Fitting a nanobody to a mixed charged and nonpolar site on Pars_1056

A surface that mixes charged and nonpolar groups poses a chemical problem: a binder must cover the nonpolar parts while giving buried polar groups partners in place of water. One such site, formed by helices and loops of the UPF0282 protein Pars_1056 from Pyrobaculum arsenaticum, served as the target for a nanobody. All structures and binding outcomes here were computed rather than measured.

Target sequence: MEILPVGEESLGVRSMCLYVETRDVRILFDAGVSLAPRRFGLPPHPRELERARSVRGEIVRLAQQADIITVSHYHRDHFTPWYPSVYMATDGETYKKVYGGKKVLMKSPADLNWSQRRRHYGLAKALQEAGAKAVYADGGEWRIGGTVIRASPPLWHGPAGSKTGRVIAFAVSDGEERLVFVPDVEGPVEPEPVAFLEEVKPTVVVVGGPPTYLGWELERALQRLTEIIDIGPHTLVLAHHLLRDLAWREKIEAVLQRAEKRGVRVATYAGLLGRKDELLEAMRRDLYAAEPAAAQPAEEGIDEGD

Starting nanobody: QVQLVESGGALVQPGGSLRLSCAASGFTFSEYSMRWYRQAPGKEREWVAGISSGGSYTSYEDSVKGRFTISRDDARNTVYLQMNSLKPEDTAVYYCAAYTYDSSGSYYDYWGQGTQVTVSS

In silico complex, binder last:
């Protein structure tokens, strides 16, 4: 099993896009990238815009090689939009290059809030126009040669009852490795994501970590991360929301210490690539302070529910 | 009183090197990003290099990339500009500036008085 990180906050953008290849199948998880339209009262810096365009280029390239593309939920950093966007680095043709002729495993529209229902409707129409083969994946299983792909039932995006809604996780097994992609569970906080992981017994976990930058209580998320470590994967990838905070390691120090004692490697997407974390959104004030920004095209805030 | 005092400006031959220093006082230096600007005779002041608070991000104007290096020493409240392979086009008054942005996106700045660098044979 080959694992290629594509986009994440440690790579300078909002994303969890991951490319996974087995002997039997090539999967692109959540082909999305976005930038926060405002952070610290500031729009994206030119360096963030350059990074989003670079990551979008890689998403398009890898999507053309992929057999399967996932949509875990209907937040803009988890799928490619059908419209031009500066902050998602798209033109009107990008979605065809990503989804054209592909099998798409996507979350069912059940229990979506108003904005997510609108995004689901738009994406479903765009997938049809692109000639994609979309399937609602919740709780499903697919066998492709020696590779098994499994989708979780809907999981809470953070605390139960949250307005951010629900996501689906994906497990991939090739007989030697078992990877689980668990986006936007914000820790997790609820026990159900851990229960899914305990059932799969993964060797690699990729999880959307807690939003440490919001100043919320972390106790439940830290407990869940400890439980995941105790399952015993060889690698835990802590991704996404926690990487919007320059102080994230300090806020989860107890989890990192337990991982070390248990021999569990903890990494970011940048860490998997042998690179330093580049938390450009969290550094936005520093980018502006060190480097004068030229005028850039503006785009209104579109990342609802992130 | 806030002060930024540049030093190290000199006359050098083309291909030579200089190290500029900027000593800061009267504010919390570690909370500020630092910039170097320069102004040649008859030209507008232009940004040359910047370094973030904490030093994790550096950036350079294209014409000085690979020749100039910005660094900071927070224990000494000092920012440096190491200038190598100097060219006559680098002749200017060099200014140190401190910048910070608040949570609303407003910025605050302080400026030094400058130090003269002349590159001439």
């Amino acid at each position: 099993m080959e694992i290629l990180p594509v986009g994440e906050e440690s790579l300078g953008v909002r994303s969890m896009c991951l490319y996974v290849e087995t002997r039997d199948v090539r999967i692109l998880f959540d082909a999305g990238v976005s930038l926060a339209p405002r952070r610290f009262g500031l729009p994206p810096h030119p360096r963030e815009l350059e990074r989003a365009r670079s990551v979008r280029g890689e998403i398009v390239r890898l999507a053309q090689q992929a057999d399967i593309i996932t949509v875990s939920h209907y937040h803009r950093d988890h799928f490619t939009p059908w419209y031009p966007s500066v902050y998602m680095a798209t033109d009107g043709e990008t979605y065809k290059k990503v989804y054209g002729g592909k099998k798409v495993l996507m979350k069912s529209p059940a229990d979506l809030n108003w904005s997510q229902r609108r995004r689901h409707y738009g994406l479903a129409k765009a997938l049809q126009e692109a000639g994609a083969k979309a399937v609602y994946a919740d709780g499903g299983e697919w066998r492709i040669g020696g590779t098994v792909i499994r989708a979780s039932p809907p999981l809470w995006h953070g605390p139960a009852g949250s307005k951010t809604g629900r996501v689906i996780a994906f497990a991939v097994s090739d007989g030697e490795e078992r990877l689980v992609f668990v986006p936007d569970v914000e820790g997790p906080v609820e026990p159900e994501p851990v229960a899914f992981l305990e059932e799969v017994k993964p060797t690699v976990v990729v999880v959307g970590g807690p939003p440490t930058y919001l100043g919320w209580e972390l106790e439940r998320a830290l407990q869940r991360l400890t439980e995941i470590i105790d399952i015993g994967p060889h690698t835990l990838v802590l991704a996404h929301h926690l990487l919007r905070d320059l102080a994230w390691r300090e806020k989860i120090e107890a989890v990192l210490q337990r991982a070390e004692k248990r021999g569990v490697r903890v990494a970011t997407y940048a860490g998997l690539l042998g690179r330093k974390d580049e938390l450009l959104e969290a550094m936005r004030r520093d980018l502006y302070a060190a480097e004068p920004a030229a005028a850039q095209p503006a785009e209104e805030g579109i990342d609802e529910g992130d | 009183q806030v002060q930024l005092v540049e030093s190290g400006g000199a006359l050098v031959q083309p291909g030579g090197s200089l190290r500029l220093s900027c000593a800061a006082s009267g504010f919390t230096f570690s909370e500020y990003s630092m910039r170097w600007y320069r102004q040649a005779p008859g030209k507008e002041r232009e940004w040359v290099a910047g370094i973030s608070s904490g030093g994790s991000y550096t950036s350079y104007e294209d014409s000085v990339k690979g020749r100039f290096t910005i660094s900071r020493d927070d224990a000494r409240n000092t920012v440096y500009l190491q200038m190598n392979s100097l060219k006559p086009e680098d002749t200017a008054v060099y200014y140190c500036a401190a910048y910070t942005y608040d949570s609303s996106g407003s910025y605050y700045d302080y400026w030094g008085q400058g130090t003269q660098v002349t590159v001439s044979s």

Residues were numbered sequentially along each chain, without an antibody numbering scheme. In the starting design, the first baseline, binder R35 and W47 hydrogen-bonded to the target backbone at a helix end, Y288 to A290. Binder Y57 and S59 hydrogen-bonded to target E291, while binder Y101 lay against target L42, R285, Y288 and A289.

The variant S33A/T100R/Y107W probably came out behind in the prediction. Binder S33 had rested against target A289 and A290, T100 had grazed A289, and Y107 had lacked a steady partner. The variant could not be placed reliably, so its contacts offered no explanation, and the baseline stood.

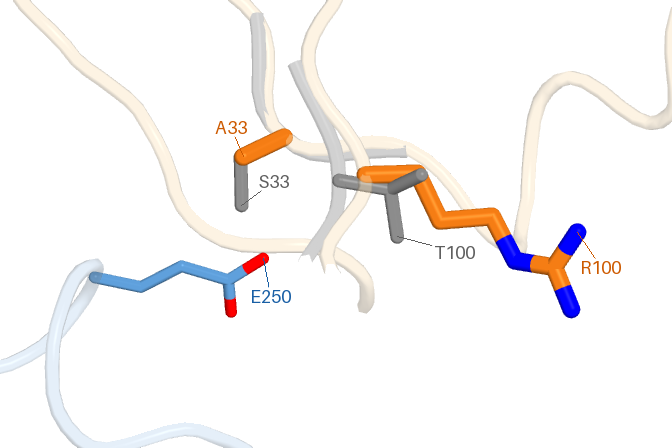
S33A and T100R near target E250, with the old binder overlaid on the new pose, old side chains gray, new ones orange and target residues blue. Each close-up shows one of several predicted models, with close polar atoms joined by dashes; the text follows the consensus of the predictions, so the two can differ.

S33I/R35M/I51Y/S56L was predicted to bind far more weakly and was dropped. Methionine could not make the hydrogen bonds of binder R35, and larger side chains at 33 and 51 may have crowded target A289 and A290. No dependable binding geometry emerged, and no replacement could be blamed alone.

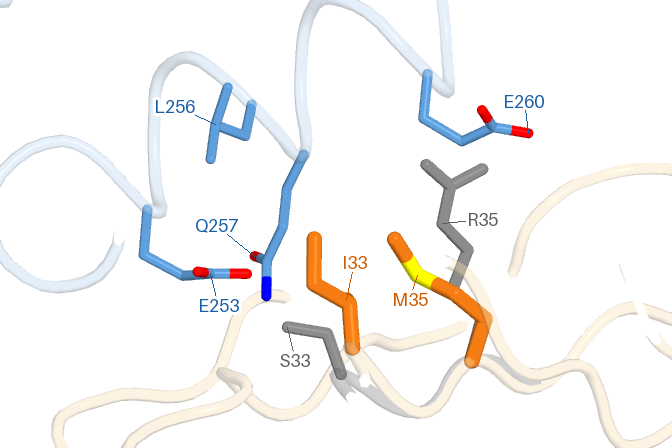
R35M and S33I with target E253, L256, Q257 and E260, the old binder overlaid on the new pose.

S33A/S53R/G54S/T100Y came out ahead in the prediction and became the baseline. In the binder's CDR2 loop, S53 had hydrogen-bonded to target D286; R53 formed a salt bridge with it, despite the nearby positive charge of target R285. Binder A33 kept serine's contacts, S54 and Y100 had no steady partners, and S52 eased away from D286. The new charge pair was a plausible source of the gain, though it was not isolated.

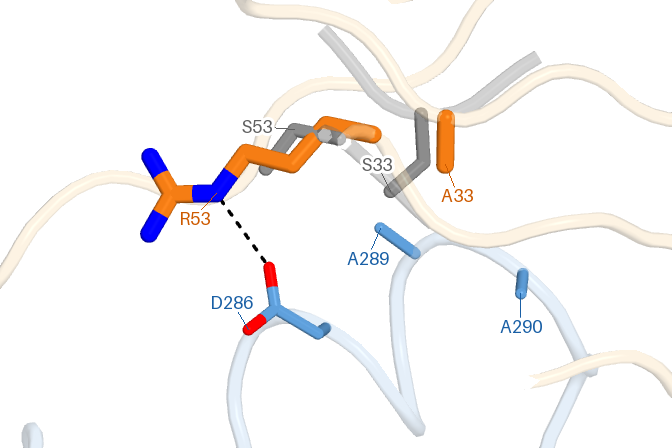
S33A and S53R with target D286, A289 and A290.

R53S/S54R, which moved the arginine along by one position, was computed to be strongly unfavorable and was discarded. It removed the side chain paired with target D286, put the charge where there had been no steady contact, and left the binding geometry uncertain. This suggested that the charge's location mattered, since net charge was unchanged.

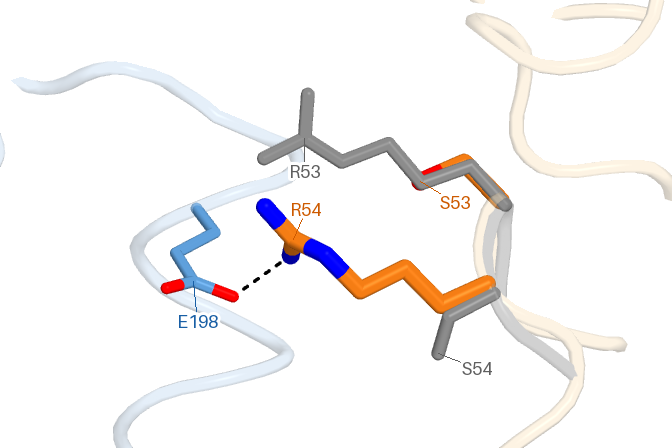
R53S and S54R with target E198, the old binder overlaid on the new pose.

A33G/S56T left the prediction about level, and the baseline was retained. The nanobody sat differently, however: its residue 33 left target A289 and A290 to graze E250, and residue 56 lost its light contact with M283. A similar outcome thus concealed a different interface.

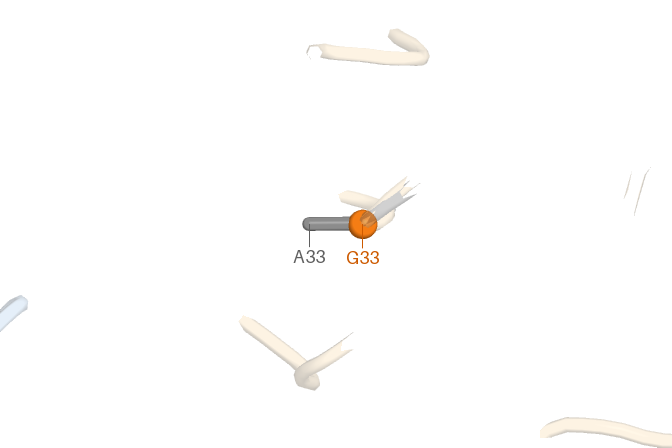
A33G, with the old binder overlaid on the new pose and no target residue close enough to draw.

E61A/S103E/S106K was predicted to bind more tightly and was carried forward. Binder positions 61 and 106 had no steady contacts before or after, while E103 in CDR3, like the serine, only brushed target F40, G41 and R285. Attraction between glutamate and R285 may have helped, although the contacts did not establish it.

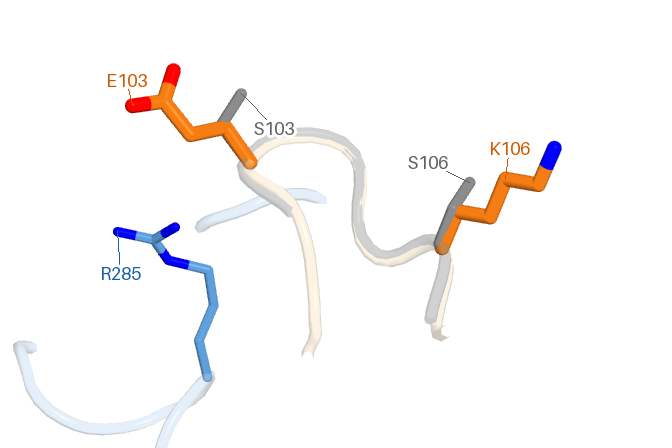
S103E and S106K with target R285.

S54G/A61E/K106S made no appreciable difference to the prediction and was not adopted. It restored three starting residues at positions without steady target contacts. Undoing the replacements at 61 and 106 at no evident cost pointed to E103 as the source of the preceding gain.

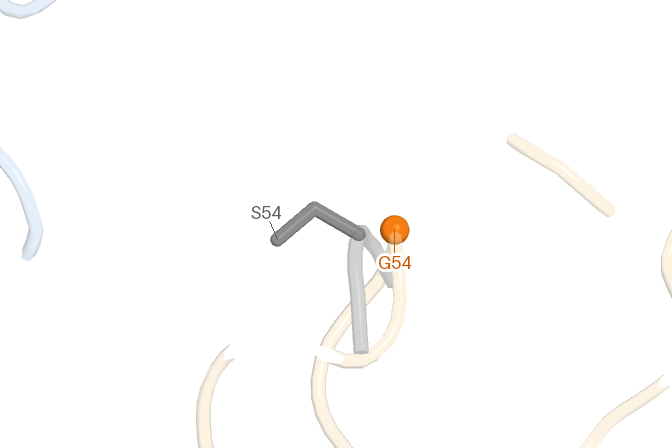
S54G, with no target residue close enough to draw.

R35L/Y57R/Y101Q was predicted to destabilize the complex greatly and was set aside. Leucine could not replace the hydrogen bonds from binder R35 to the target backbone. Two aromatic rings also disappeared, Y57 from target L287 and A290, and Y101 from the patch around L42 and Y288. Any of these losses could have contributed, and the variant had no reliable placement.

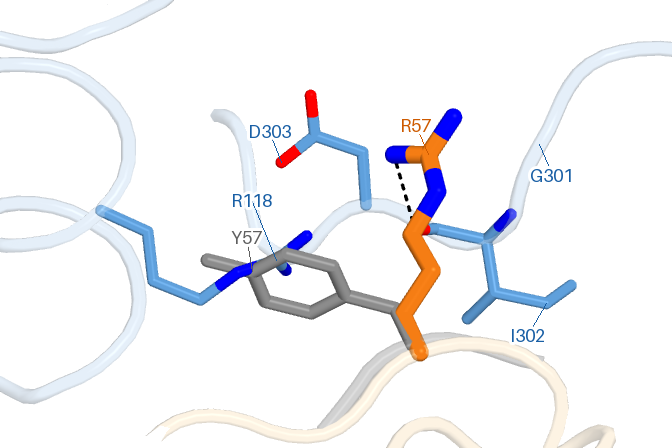
Y57R with target R118, G301, I302 and D303, the old binder overlaid on the new pose.

With Y99W, predicted binding was essentially unchanged, and the baseline kept its tyrosine. Either ring lay against target A289, so the larger one apparently added little. A salt bridge appeared between binder E103 and target R285, without an overall gain.

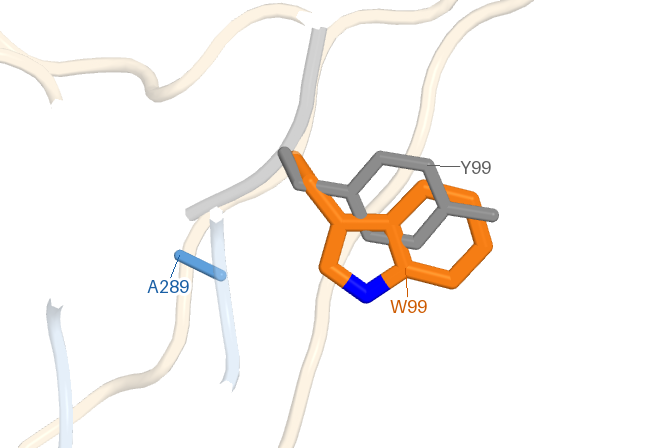
Y99W with target A289.

A33G alone came out slightly ahead in the prediction and entered the baseline. Alanine in CDR1 had rested against target A289 and A290, whereas glycine only skimmed A289. Reduced contact did not explain the gain, though removing the methyl group may have let neighboring residues settle against the helix.

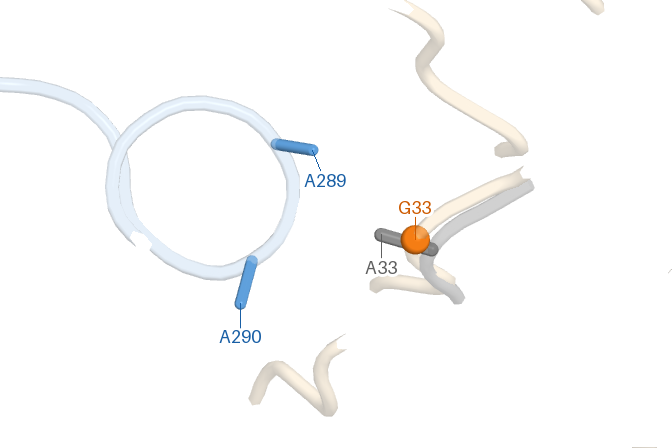
A33G with target A289 and A290.

S54G/S56T/D62R was computed to be about neutral and was not kept. Binder T56 touched target M283 as lightly as serine had, and positions 54 and 62 still lacked steady partners. Binder S52 regained its packing against target D286, to no evident benefit.

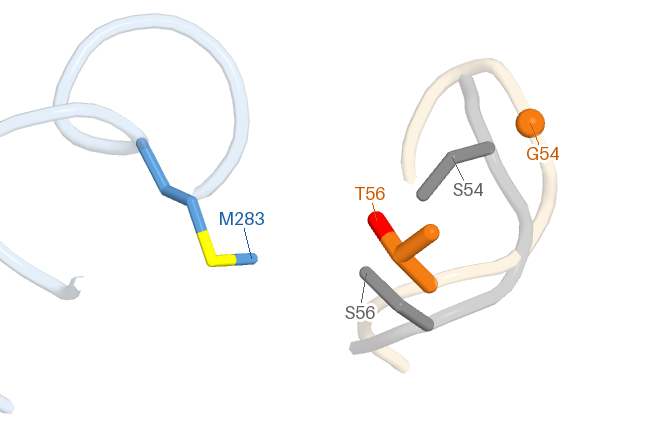
S56T and S54G with target M283.

S54G/S56T/D62K likewise came out level in the prediction, leaving the baseline in place. The contacts followed the same pattern, including binder S52 against target D286. Neither positive side chain at framework position 62 found a lasting partner.

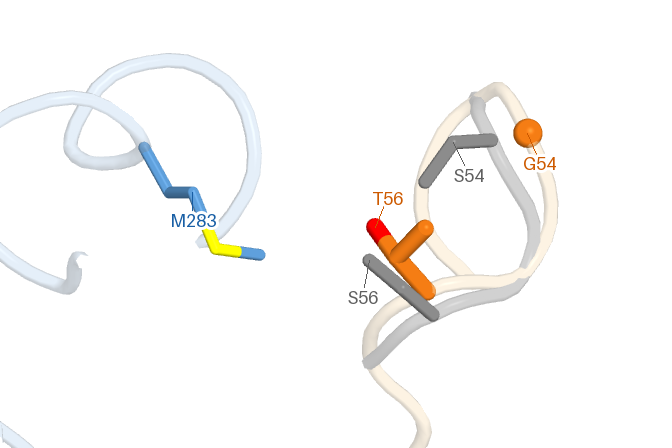
S56T and S54G in the variant carrying D62K, with target M283.

G50M/S52K/Y57E fell far behind in the prediction and was rejected. The small binder residues G50 and S52 had lain just within reach of target A290, where longer side chains may not have fitted. Y57E also put a negative charge where tyrosine had hydrogen-bonded to the acidic target E291. Without a trustworthy structure, crowding and repulsion remained inferences.

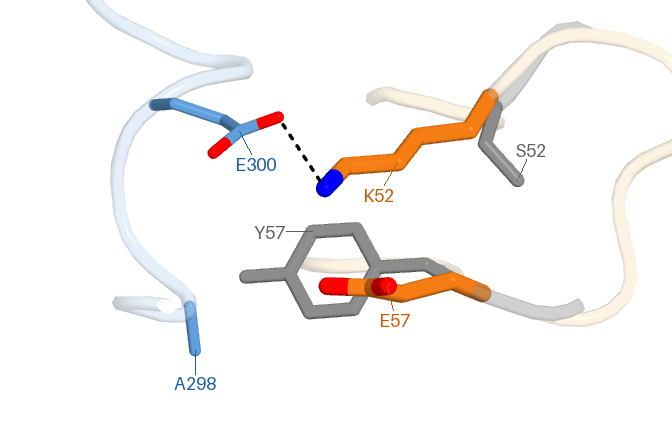
Y57E and S52K with target A298 and E300, the old binder overlaid on the new pose.

S54G/K65R was predicted to bind about as tightly as the baseline and was not retained. Neither binder position engaged the target steadily before or after, and arginine preserved lysine's charge.

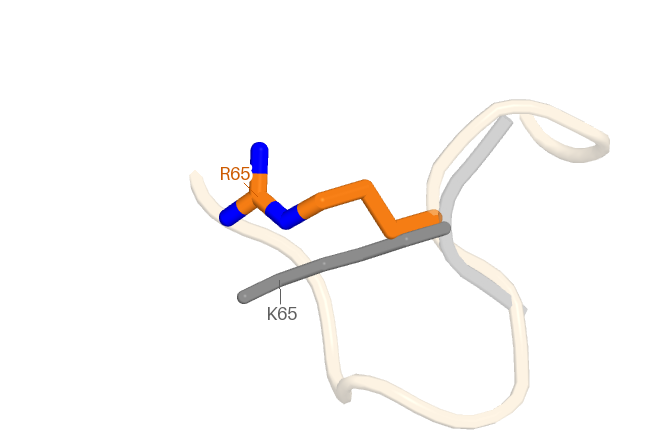
K65R, with no target residue close enough to draw.

The best design overall was therefore the baseline established by A33G. Relative to the starting nanobody, it carried S33G/S53R/G54S/E61A/T100Y/S103E/S106K and was predicted to bind far more tightly, through a confidently modelled interface that included the salt bridge from binder E103 to target R285.

Final nanobody: QVQLVESGGALVQPGGSLRLSCAASGFTFSEYGMRWYRQAPGKEREWVAGISRSGSYTSYADSVKGRFTISRDDARNTVYLQMNSLKPEDTAVYYCAAYYYDESGKYYDYWGQGTQVTVSS

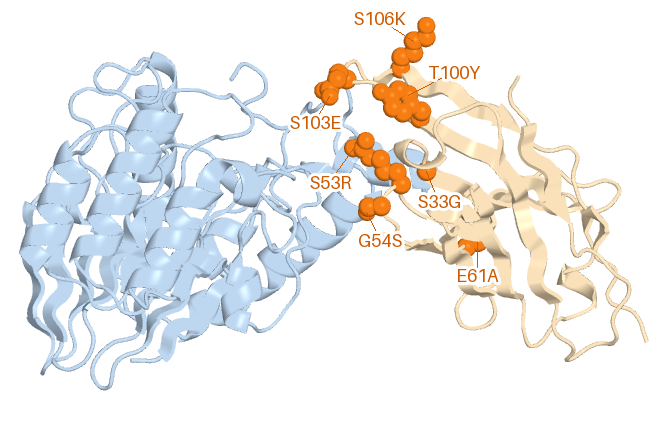
The whole final complex, with the target pale blue, the binder pale orange and side chains that differ from the start as orange spheres.

The predictions favored a binder that met the target's helix end with hydrogen-bond donors, R35 and W47, and covered its nonpolar surfaces with aromatic rings at 57, 99 and 101. Binder Y57 and S59 supplied hydroxyls to target E291, and the backbone of G105 paired with that of target F40. Complementary charges appeared useful, with arginine at binder position 53 facing D286 and glutamate at 103 facing R285. Position 33 suited a small residue, glycine slightly more than alanine.

The predictions disfavored combinations that removed binder R35, Y57 or Y101, shifted the arginine away from 53, or added bulk at 33 and 50 to 52. Changing framework residues that lacked a steady target partner brought no evident benefit.